# Antibody Fv variants against 2'-deoxynucleoside 5'-phosphate N-hydrolase 1

The target was bacterial 2'-deoxynucleoside 5'-phosphate N-hydrolase 1.

Target sequence: MKIYIAHSRGFDFRKELYDPIKNSSLAREHTFIFPHEKSEELFSSKDFFQNGCDLIIAEVSYPATGLGIELGWANMLKVPVVCIYKKDSILSGSLKAVTNTFLQYSDTSDLIDKITQAIQVN

Starting Fv, with the heavy chain (HC) and light chain (LC) each numbered sequentially: VH: QVQLVQSGAEVKKPGSSVKVSCKASGYTFTDHNIHWVRQAPGQGLEWIGVIYLRSGYTAYNQKFKGRATITADKSTSTAYMELSSLRSEDTAVYYCARPETVQGSLGTYLGVWGQGTLVTVSS VL: QIQLTQSPSSLSASVGDRVTITCSASSSIIYLYWYQQKPGKAPKAWIYKNDELASGVPSRFSGSGSGTDYTLTISSLQPEDFATYYCQQNKDLTMTFGGGTKVEIK

A model of the two together, with the target as the first chain:
């Protein structure tokens, strides 16, 4: 599958999100798109959502305008969205309009388990 | 027109197995997951497990793990639930059900239910 | 596994009464669902995503709650509301039901 990792830039997403995925067996089985890995340039997520994205996994623990815009695009383009979040996060109520699927994670191992589940049910 | 039609009532001996079928019609079979839920006489609803038909992924209530097996035949649009090592407490009505929304919306409720299959376990 | 505790397990009320049923989760959940079941029939989807009425459900029914504490309310009980009501959750892809609340009309 081709999977886009949507997230806020307001946390250490390279260490907390990208590195765990890259070090997992999922990275050998699927193509992950990490929009902020190597560039100051904006990734064209809307174009990707139109033409090749199978699933969006959105880390929603940290609200951000850019994240909300991307999830709005995904919803309009009918790309499946699964939201993942840290235990005890307070989530935006507007996410109800984008997806019905929310998976809580507690640590790095659980993060990978929840991403695995998100893939298996899509 | 959307329907889930289950196999007929069964009477089983303790220690045997039962396999209940659930035939889907009126929609694209692989678009929705299928859940199995049982209800013992005078008791509440108990979730057994689910099958996700695009991936073949299954998940089970831990109470039934090792005894329950959920499968599907896409060519006949039919889901199956098999329960082994039957006991008298497995006497129940067994339901198949699916969500109202497509498979990708998994925070859903079960909007379409089969008619139920009574399984009686007695010596 | 998240346990759902419904209260009361049964109740009797008169036509026109306001009835409230509670469902408490052992840990925080995002969405709670409600089902109505009449004797001898399969459950029917009744309220979804905490507060959204299923198609055909009368407006005298409402749902509310967040986190661990949820309610189903019937503003003016009618004879056809005699049934058992179940709450349900499916956080982390595993489904659990509450024990049910049987509503009897006096």
């Amino acid at each position: 599958m081709k999977i886009y990792i949507a997230h806020s830039r307001g946390f250490d997403f390279r260490k907390e999100l990208y590195d765990p995925i890259k070090n997992s067996s999922l990275a050998r089985e699927h193509t992950f798109i990490f929009p902020h890995e190597k560039s100051e340039e904006l990734f064209s997520s809307k174009d990707f959502f139109q033409n090749g994205c199978d699933l969006i996994i959105a880390e929603v623990s940290y609200p951000a305008t850019g994240l909300g815009i991307e999830l709005g695009w995904a919803n309009m383009l009918k790309v499946p969205v699964v939201c993942i979040y840290k235990k005890d996060s307070i989530l935006s109520g507007s996410l109800k309009a984008v997806t019905n699927t929310f998976l809580q994670y507690s640590d790095t191992s659980d993060l990978i388990d929840k991403i695995t589940q998100a893939i298996q049910v899509n | 027109q959307v329907q889930l039609v289950q196999s007929g009532a069964e009477v089983k001996k303790p220690g045997s197995s039962v396999k209940v079928s659930c035939k889907a019609s009126g929609y694209t079979f692989t678009d929705h997951n299928i859940h199995w839920v049982r209800q013992a006489p005078g008791q509440g609803l108990e979730w057994i497990g689910v099958i996700y038909l695009r991936s073949g992924y299954t998940a089970y209530n831990q109470k039934f793990k090792g005894r329950a097996t959920i499968t599907a035949d896409k060519s006949t649009s039919t889901a199956y639930m098999e329960l082994s090592s039957l006991r008298s407490e497995d006497t129940a009505v067994y339901y198949c059900a699916r969500p109202e929304t497509v498979q990708g919306s998994l925070g859903t409720y079960l909007g379409v239910w089969g008619q139920g299959t009574l399984v009686t376990v007695s010596s | 596994q998240i346990q759902l505790t419904q209260s009361p397990s049964s109740l009797s009320a008169s036509v026109g009464d306001r009835v409230t049923i509670t469902c408490s989760a052992s840990s925080s959940i995002i969405y709670l669902y409600w089902y109505q079941q009449k004797p001898g029939k399969a459950p029917k989807a009744w309220i979804y995503k905490n507060d959204e009425l299923a198609s055909g459900v009368p407006s005298r029914f409402s749902g509310s709650g967040s986190g661990t504490d949820y309610t189903l309310t019937i503003s003016s009980l009618q004879p056809e509301d005699f049934a058992t009501y179940y709450c349900q959750q499916n956080k982390d892809l595993t489904m659990t039901f509450g024990g049910g609340t049987k509503v009897e009309i006096k």

All structures and binding effects here are computed estimates that only experiments could confirm.

## HC Q103G

The first candidate put glycine in place of HC Gln103, a CDR-H3 residue that only grazed the target's Val121. Predicted affinity rose, and the replacement was kept.

HC Gly103 made little contact beyond brushing target Asn75, but HC Ser105 now packed against target Thr99, and LC Lys49 gained a hydrogen bond to the backbone of target Lys96. The benefit was probably indirect, with a more flexible loop settling closer to the surface.

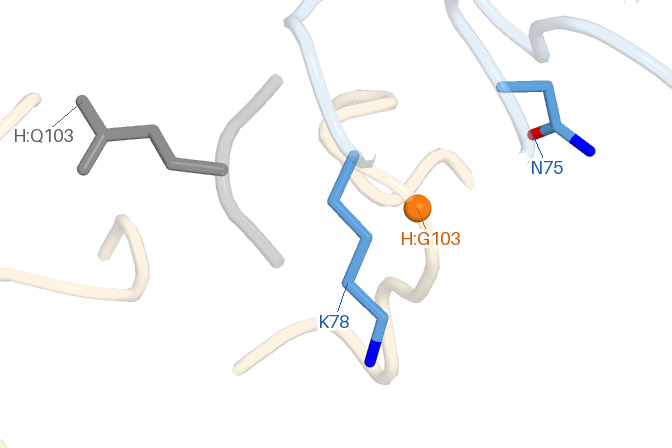
HC Q103G near target Asn75 and Lys78, with the old binder laid onto the new pose, the old residue in gray, the new in orange and the target's in blue. Dashes in these pictures mark polar contacts in a single prediction; the text counts only contacts that most of the models share.

## HC Y52F and HC S55Y

Two replacements came together in CDR-H2, where HC Tyr52 rested on target Val121 and HC Ser55 lay against target Gln120, hydrogen bonding to its backbone. The candidate came out far behind the best design so far in the prediction.

No reliable bound pose emerged. Losing the hydroxyl at HC 52 or crowding HC 55 with a large ring could each have been responsible.

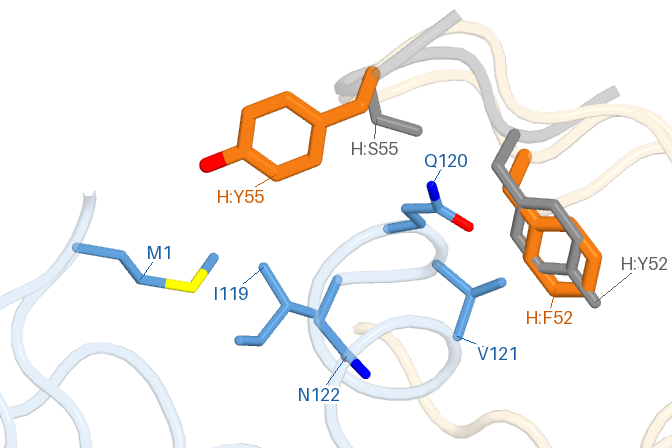
HC Y52F and HC S55Y, with target residues including Gln120, Val121 and Asn122.

## HC G103N and LC Y33P

This candidate changed two residues with only glancing contacts, HC Gly103 at target Asn75 and LC Tyr33 at target Asn100. The pair was predicted to weaken binding and was dropped.

Neither new residue held a steady contact. LC Leu93 reached target Gln117, but HC Ser105 left target Thr99. Asparagine may have restricted CDR-H3, or proline, which lacks a backbone amide hydrogen, may have distorted CDR-L1.

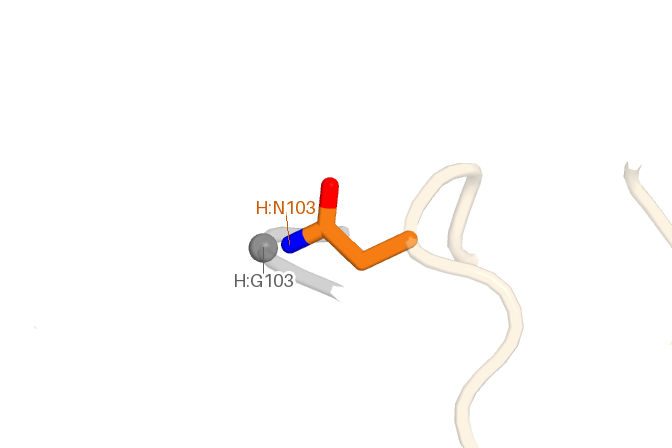
HC G103N, with the old binder laid onto the new pose and no target residue near enough to draw.

## HC V102I

HC Val102 in CDR-H3, which had no consistent contact with the target, was lengthened to isoleucine. Predicted affinity stayed about level, and valine remained.

HC Ile102 just reached target Asn100. Elsewhere, LC Ile30 gained packing on target Tyr85 while HC Leu106 lost it on target Val121, shifts that may have offset each other.

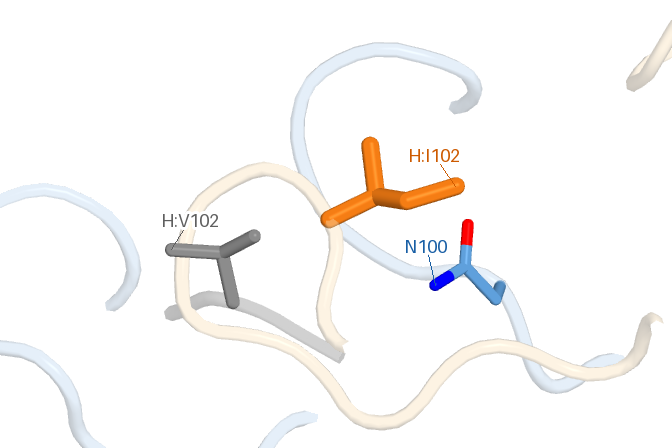
HC V102I beside target Asn100.

## HC Y52H

Histidine replaced HC Tyr52, which lay against target Val121. By the model, this candidate was far less likely to bind.

The Fv could not be placed on the target with confidence. As a lone replacement, this showed that HC 52 was sensitive in its own right. A smaller, more polar ring probably covered the hydrophobic valine less well, although that would not explain the earlier phenylalanine candidate. There, either the full tyrosine side chain was needed or HC S55Y did the damage.

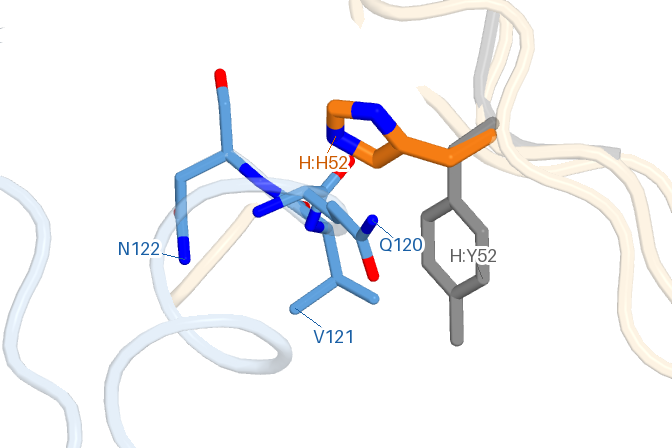
HC Y52H laid onto the earlier design's pose, near target Gln120, Val121 and Asn122.

## LC I30L and LC Y31F

Both replacements fell in CDR-L1, where LC Ile30 touched target Phe102 and LC Tyr31 lay across target Lys96, Asn100 and Phe102. Together they were predicted to boost binding greatly, and both joined HC Q103G in the best design so far.

LC Leu30 contacted target Tyr85 and Leu91 as well as Phe102, while LC Phe31 kept target Lys96 and Phe102. HC Val102 settled onto target Val98, Thr99 and Asn100, though HC Leu106 left target Val121. Fuller coverage of the hydrophobic patch around target Phe102 was a plausible cause, but neither replacement could be credited alone.

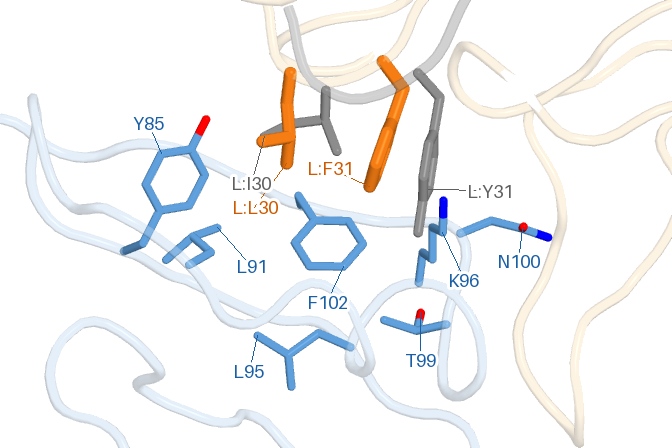
LC I30L and LC Y31F among target residues including Tyr85, Leu91, Lys96 and Phe102.

## LC K91Y

Tyrosine took the place of LC Lys91, a CDR-L3 residue that packed against and hydrogen bonded to target Gln104. Predicted affinity fell sharply.

LC Tyr91 still touched target Gln104, but its hydrogen bond went to target Tyr85, and HC Val102 lost its hold on target Val98 through Asn100. A rigid ring apparently could not reproduce the flexible lysine's interaction and may have shifted the Fv.

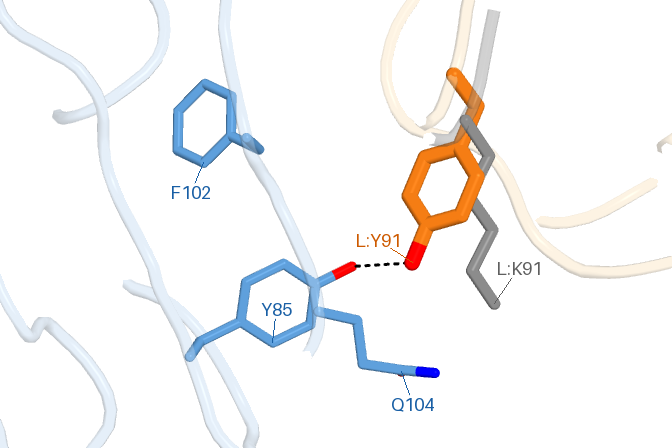
LC K91Y with target Tyr85, Phe102 and Gln104.

## HC S55H and LC K49E

Before these replacements, HC Ser55 hydrogen bonded to the backbone of target Gln120. LC Lys49, in CDR-L2, leaned on target Lys96 and bonded to its backbone and to target Asn100. The combination was predicted to diminish binding severely.

HC His55 touched target Gln120 without the hydrogen bond, and LC Glu49 kept only the bond to target Asn100. HC Val102 again lost its packing. A carboxylate cannot donate a hydrogen bond to a backbone carbonyl, which likely explained the lost link to target Lys96, though either replacement could have driven the outcome.

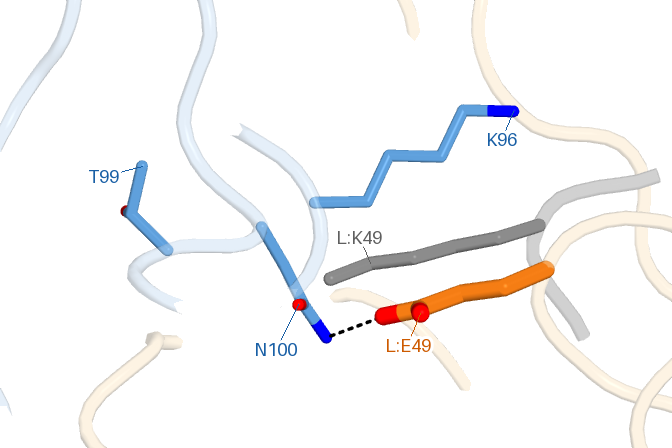
LC K49E with target Lys96, Thr99 and Asn100.

## HC G104N and LC F31I

Asparagine replaced HC Gly104, which skimmed target Lys78, Val79 and Pro80, and isoleucine replaced LC Phe31, which sat on target Lys96 and Phe102. This candidate came out ahead in the prediction, and both replacements were carried forward.

HC Asn104 hydrogen bonded to the backbone of target Asn75 and packed against target Lys78. LC Ile31 covered target Lys96, Asn100 and Phe102. New backbone hydrogen bonds linked HC Leu106 to target Asn100 and LC Asp92 to target Phe102, and HC Ser55 regained packing on target Gln120. These gains seemingly outweighed the loss of the HC Val102 contacts, although each replacement's share was unresolved.

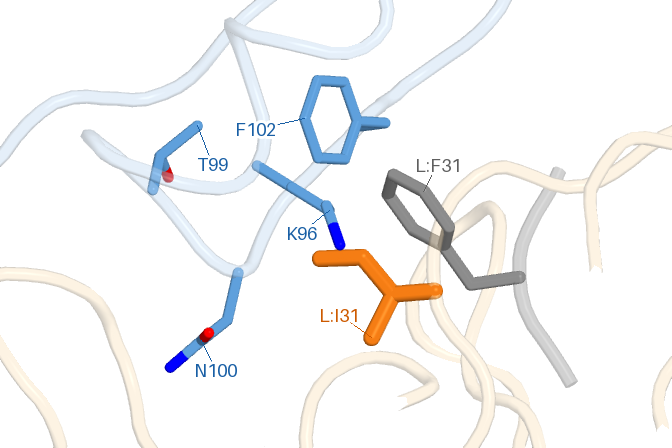
LC F31I with target Lys96, Thr99, Asn100 and Phe102.

## LC I31Y and LC L93G

LC Ile31, lying on target Lys96, Asn100 and Phe102, returned to tyrosine, while LC Leu93 gave up the side chain that touched target Leu103 and Val121. The model rated this candidate much less likely to bind than the best design so far.

It yielded no dependable pose. Since LC Tyr31 had been accommodated in earlier designs, suspicion fell mainly on glycine, which would remove hydrophobic packing and loosen CDR-L3.

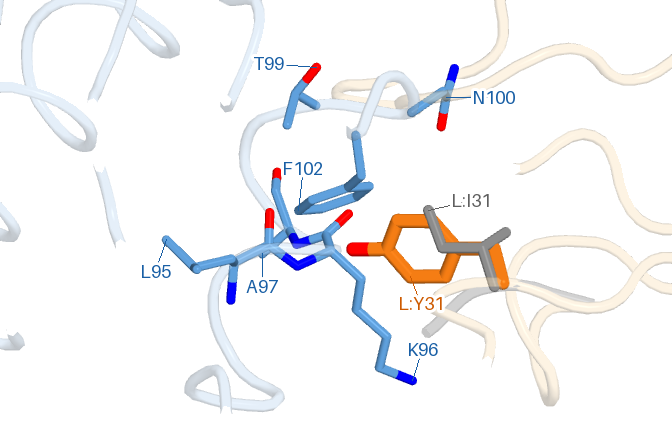
LC I31Y laid onto the earlier design's pose, near target residues including Lys96, Asn100 and Phe102.

## HC N104D and LC L93F

Aspartate replaced HC Asn104, which bonded to the backbone of target Asn75 and rested on target Lys78. Phenylalanine replaced LC Leu93 at target Leu103 and Val121. Predicted affinity fell steeply.

The pose was too uncertain for contacts to explain the result. Aspartate lacks the amide that can donate a hydrogen bond to a backbone carbonyl, and phenylalanine needs more room than leucine, so either might have contributed.

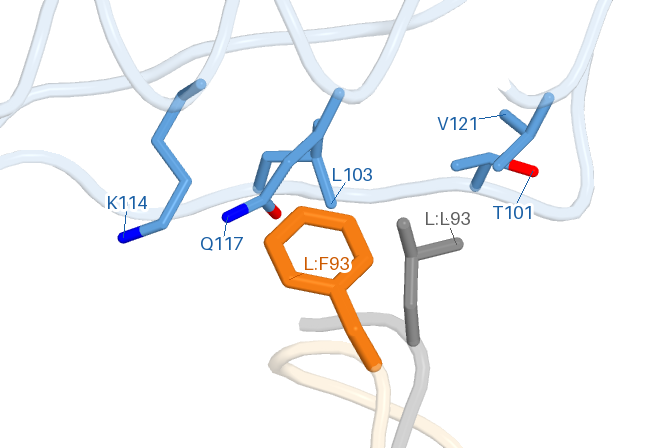
LC L93F laid onto the earlier design's pose, near target residues including Leu103, Gln117 and Val121.

## HC R54W and LC K91E

This candidate exchanged two basic residues: HC Arg54, in faint contact with target Asn122, and LC Lys91, the hydrogen bond partner of target Gln104. It was predicted to weaken binding greatly.

HC Trp54 packed against target Val121, while LC Glu91 turned to target Tyr85 and Phe102. The LC Ser28 backbone bonded to target Gln104 instead, but the backbone bonds from HC Leu106 to target Asn100 and LC Asp92 to target Phe102 disappeared. As with LC K91Y, a hydrogen bond moving to target Tyr85 accompanied a large loss, suggesting that the lysine mattered, though tryptophan may have added to the cost.

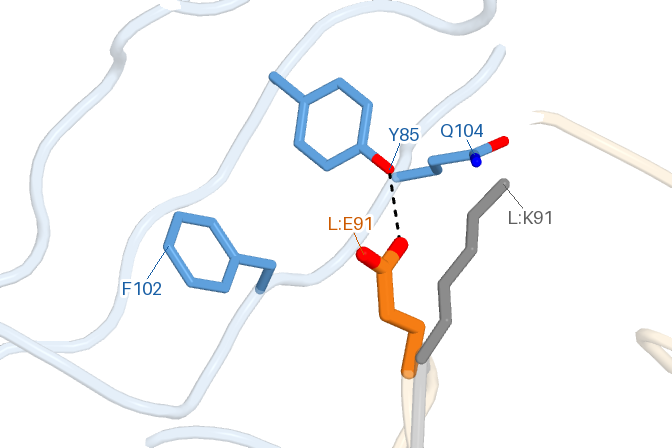
LC K91E with target Tyr85, Phe102 and Gln104.

## HC S105R and LC L93F

HC Ser105, which lay against target Asn100, became arginine, and LC Leu93, on target Leu103 and Val121, became phenylalanine. The pair came out behind in the prediction.

LC Phe93 kept leucine's partners and added target Thr101, Gln117 and Ala118. However, HC Arg105 found no stable partner, and HC Leu106 lost its backbone bond to target Asn100. Broader packing apparently did not compensate for a disturbed CDR-H3. Because the ring could be accommodated here, HC N104D became the likelier cause of the earlier uncertain pose.

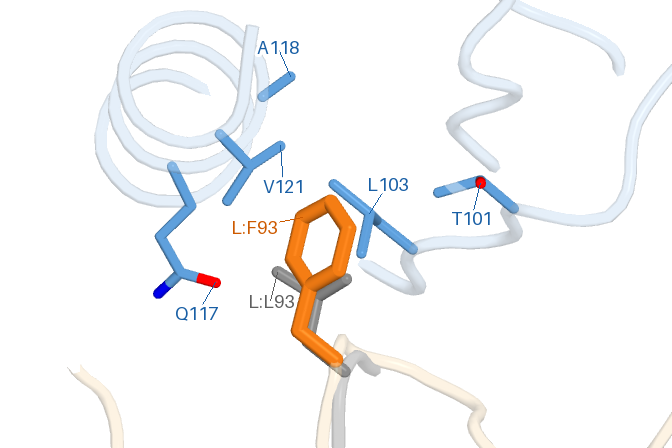
LC L93F with target Thr101, Leu103, Gln117, Ala118 and Val121.

## HC S55G and LC L30I

Glycine replaced HC Ser55, which touched target Gln120 and bonded to its backbone, and LC Leu30, on target Leu91 and Phe102, reverted to isoleucine. Predicted binding was essentially unchanged, so the best design so far stood.

LC Ile30 kept the same partners. HC Gly55 scarcely reached target Gln120, but HC Tyr57 gained packing on target Gln117. Unless opposing effects cancelled, the serine's hydrogen bond was dispensable and either aliphatic residue suited LC 30.

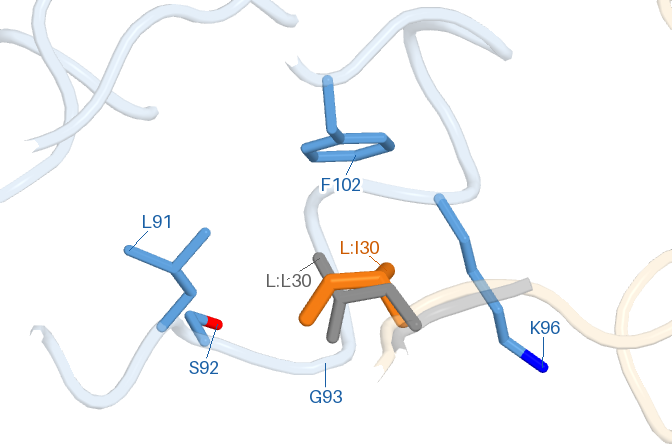
LC L30I with target residues including Leu91, Lys96 and Phe102.

## LC L30D and LC D92N

Aspartate replaced LC Leu30 at target Leu91 and Phe102, and asparagine replaced LC Asp92, which hydrogen bonded to the target backbone at Phe102 and Gln104. These replacements were predicted to diminish binding drastically.

LC Asn92 preserved those bonds. LC Asp30 bonded to target Tyr85 and still touched target Phe102, but left target Leu91. LC Lys49 also lost its bond to target Asn100, and LC Asp51 its salt bridge with target Lys96. Placing a charge against a hydrophobic patch was the likelier cause, though it was not tested alone.

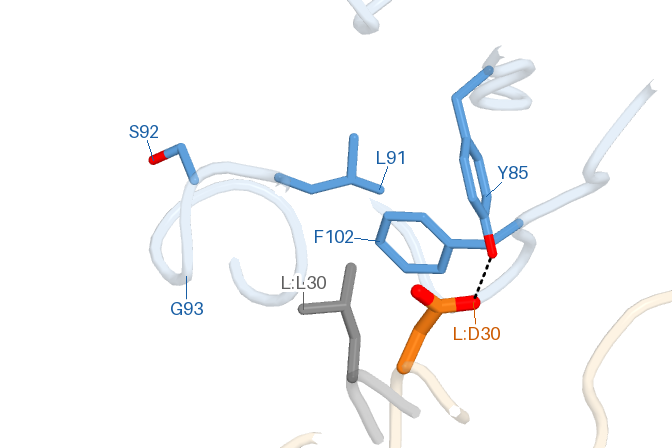
LC L30D with target residues including Tyr85, Leu91 and Phe102.

## HC Q103G, HC G104N, LC I30L and LC Y31I

The best design overall came from the HC G104N and LC F31I candidate and carried these four differences from the start. It came out far ahead of the starting Fv in the prediction, with an interface modelled at moderate confidence.

Final sequence: VH: QVQLVQSGAEVKKPGSSVKVSCKASGYTFTDHNIHWVRQAPGQGLEWIGVIYLRSGYTAYNQKFKGRATITADKSTSTAYMELSSLRSEDTAVYYCARPETVGNSLGTYLGVWGQGTLVTVSS VL: QIQLTQSPSSLSASVGDRVTITCSASSSILILYWYQQKPGKAPKAWIYKNDELASGVPSRFSGSGSGTDYTLTISSLQPEDFATYYCQQNKDLTMTFGGGTKVEIK

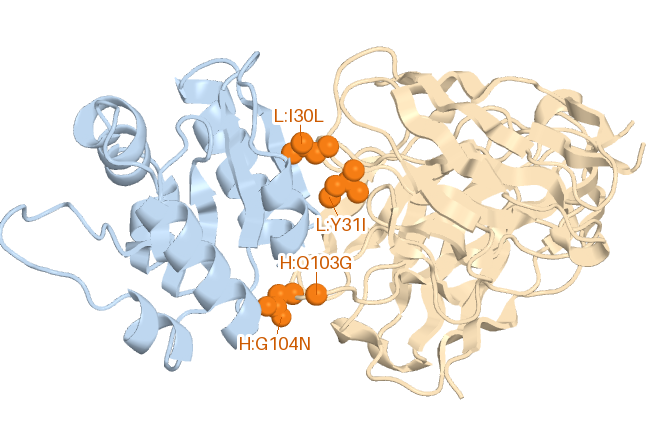
The whole final complex, with the target in pale blue, the binder in pale orange and the side chains that differ from the start as orange spheres.

## What the target wanted from a binder

The predictions favored nonpolar cover for two target patches. Around target Leu91 and Phe102, that meant leucine or isoleucine at LC 30 beside a hydrophobic LC 31, isoleucine in the best design. Around target Leu103 and Val121, it meant LC Leu93 with HC Tyr52 and Tyr57.

The favored polar contacts joined LC Lys49 to target Lys96 and Asn100, LC Asp51 to target Lys96, LC Lys91 to target Gln104, and LC Asp92 to the backbone of the target strand at Phe102 and Gln104. CDR-H3 fared best with glycine at HC 103, asparagine at HC 104 reaching target Asn75, and a small serine at HC 105.

The predictions disfavored histidine at HC 52 and the loss of lysine at LC 91. On the less certain evidence of paired replacements, they also argued against acidic residues at LC 30, LC 49 and HC 104, bulk at HC 55 and HC 105, proline at LC 33 and glycine at LC 93.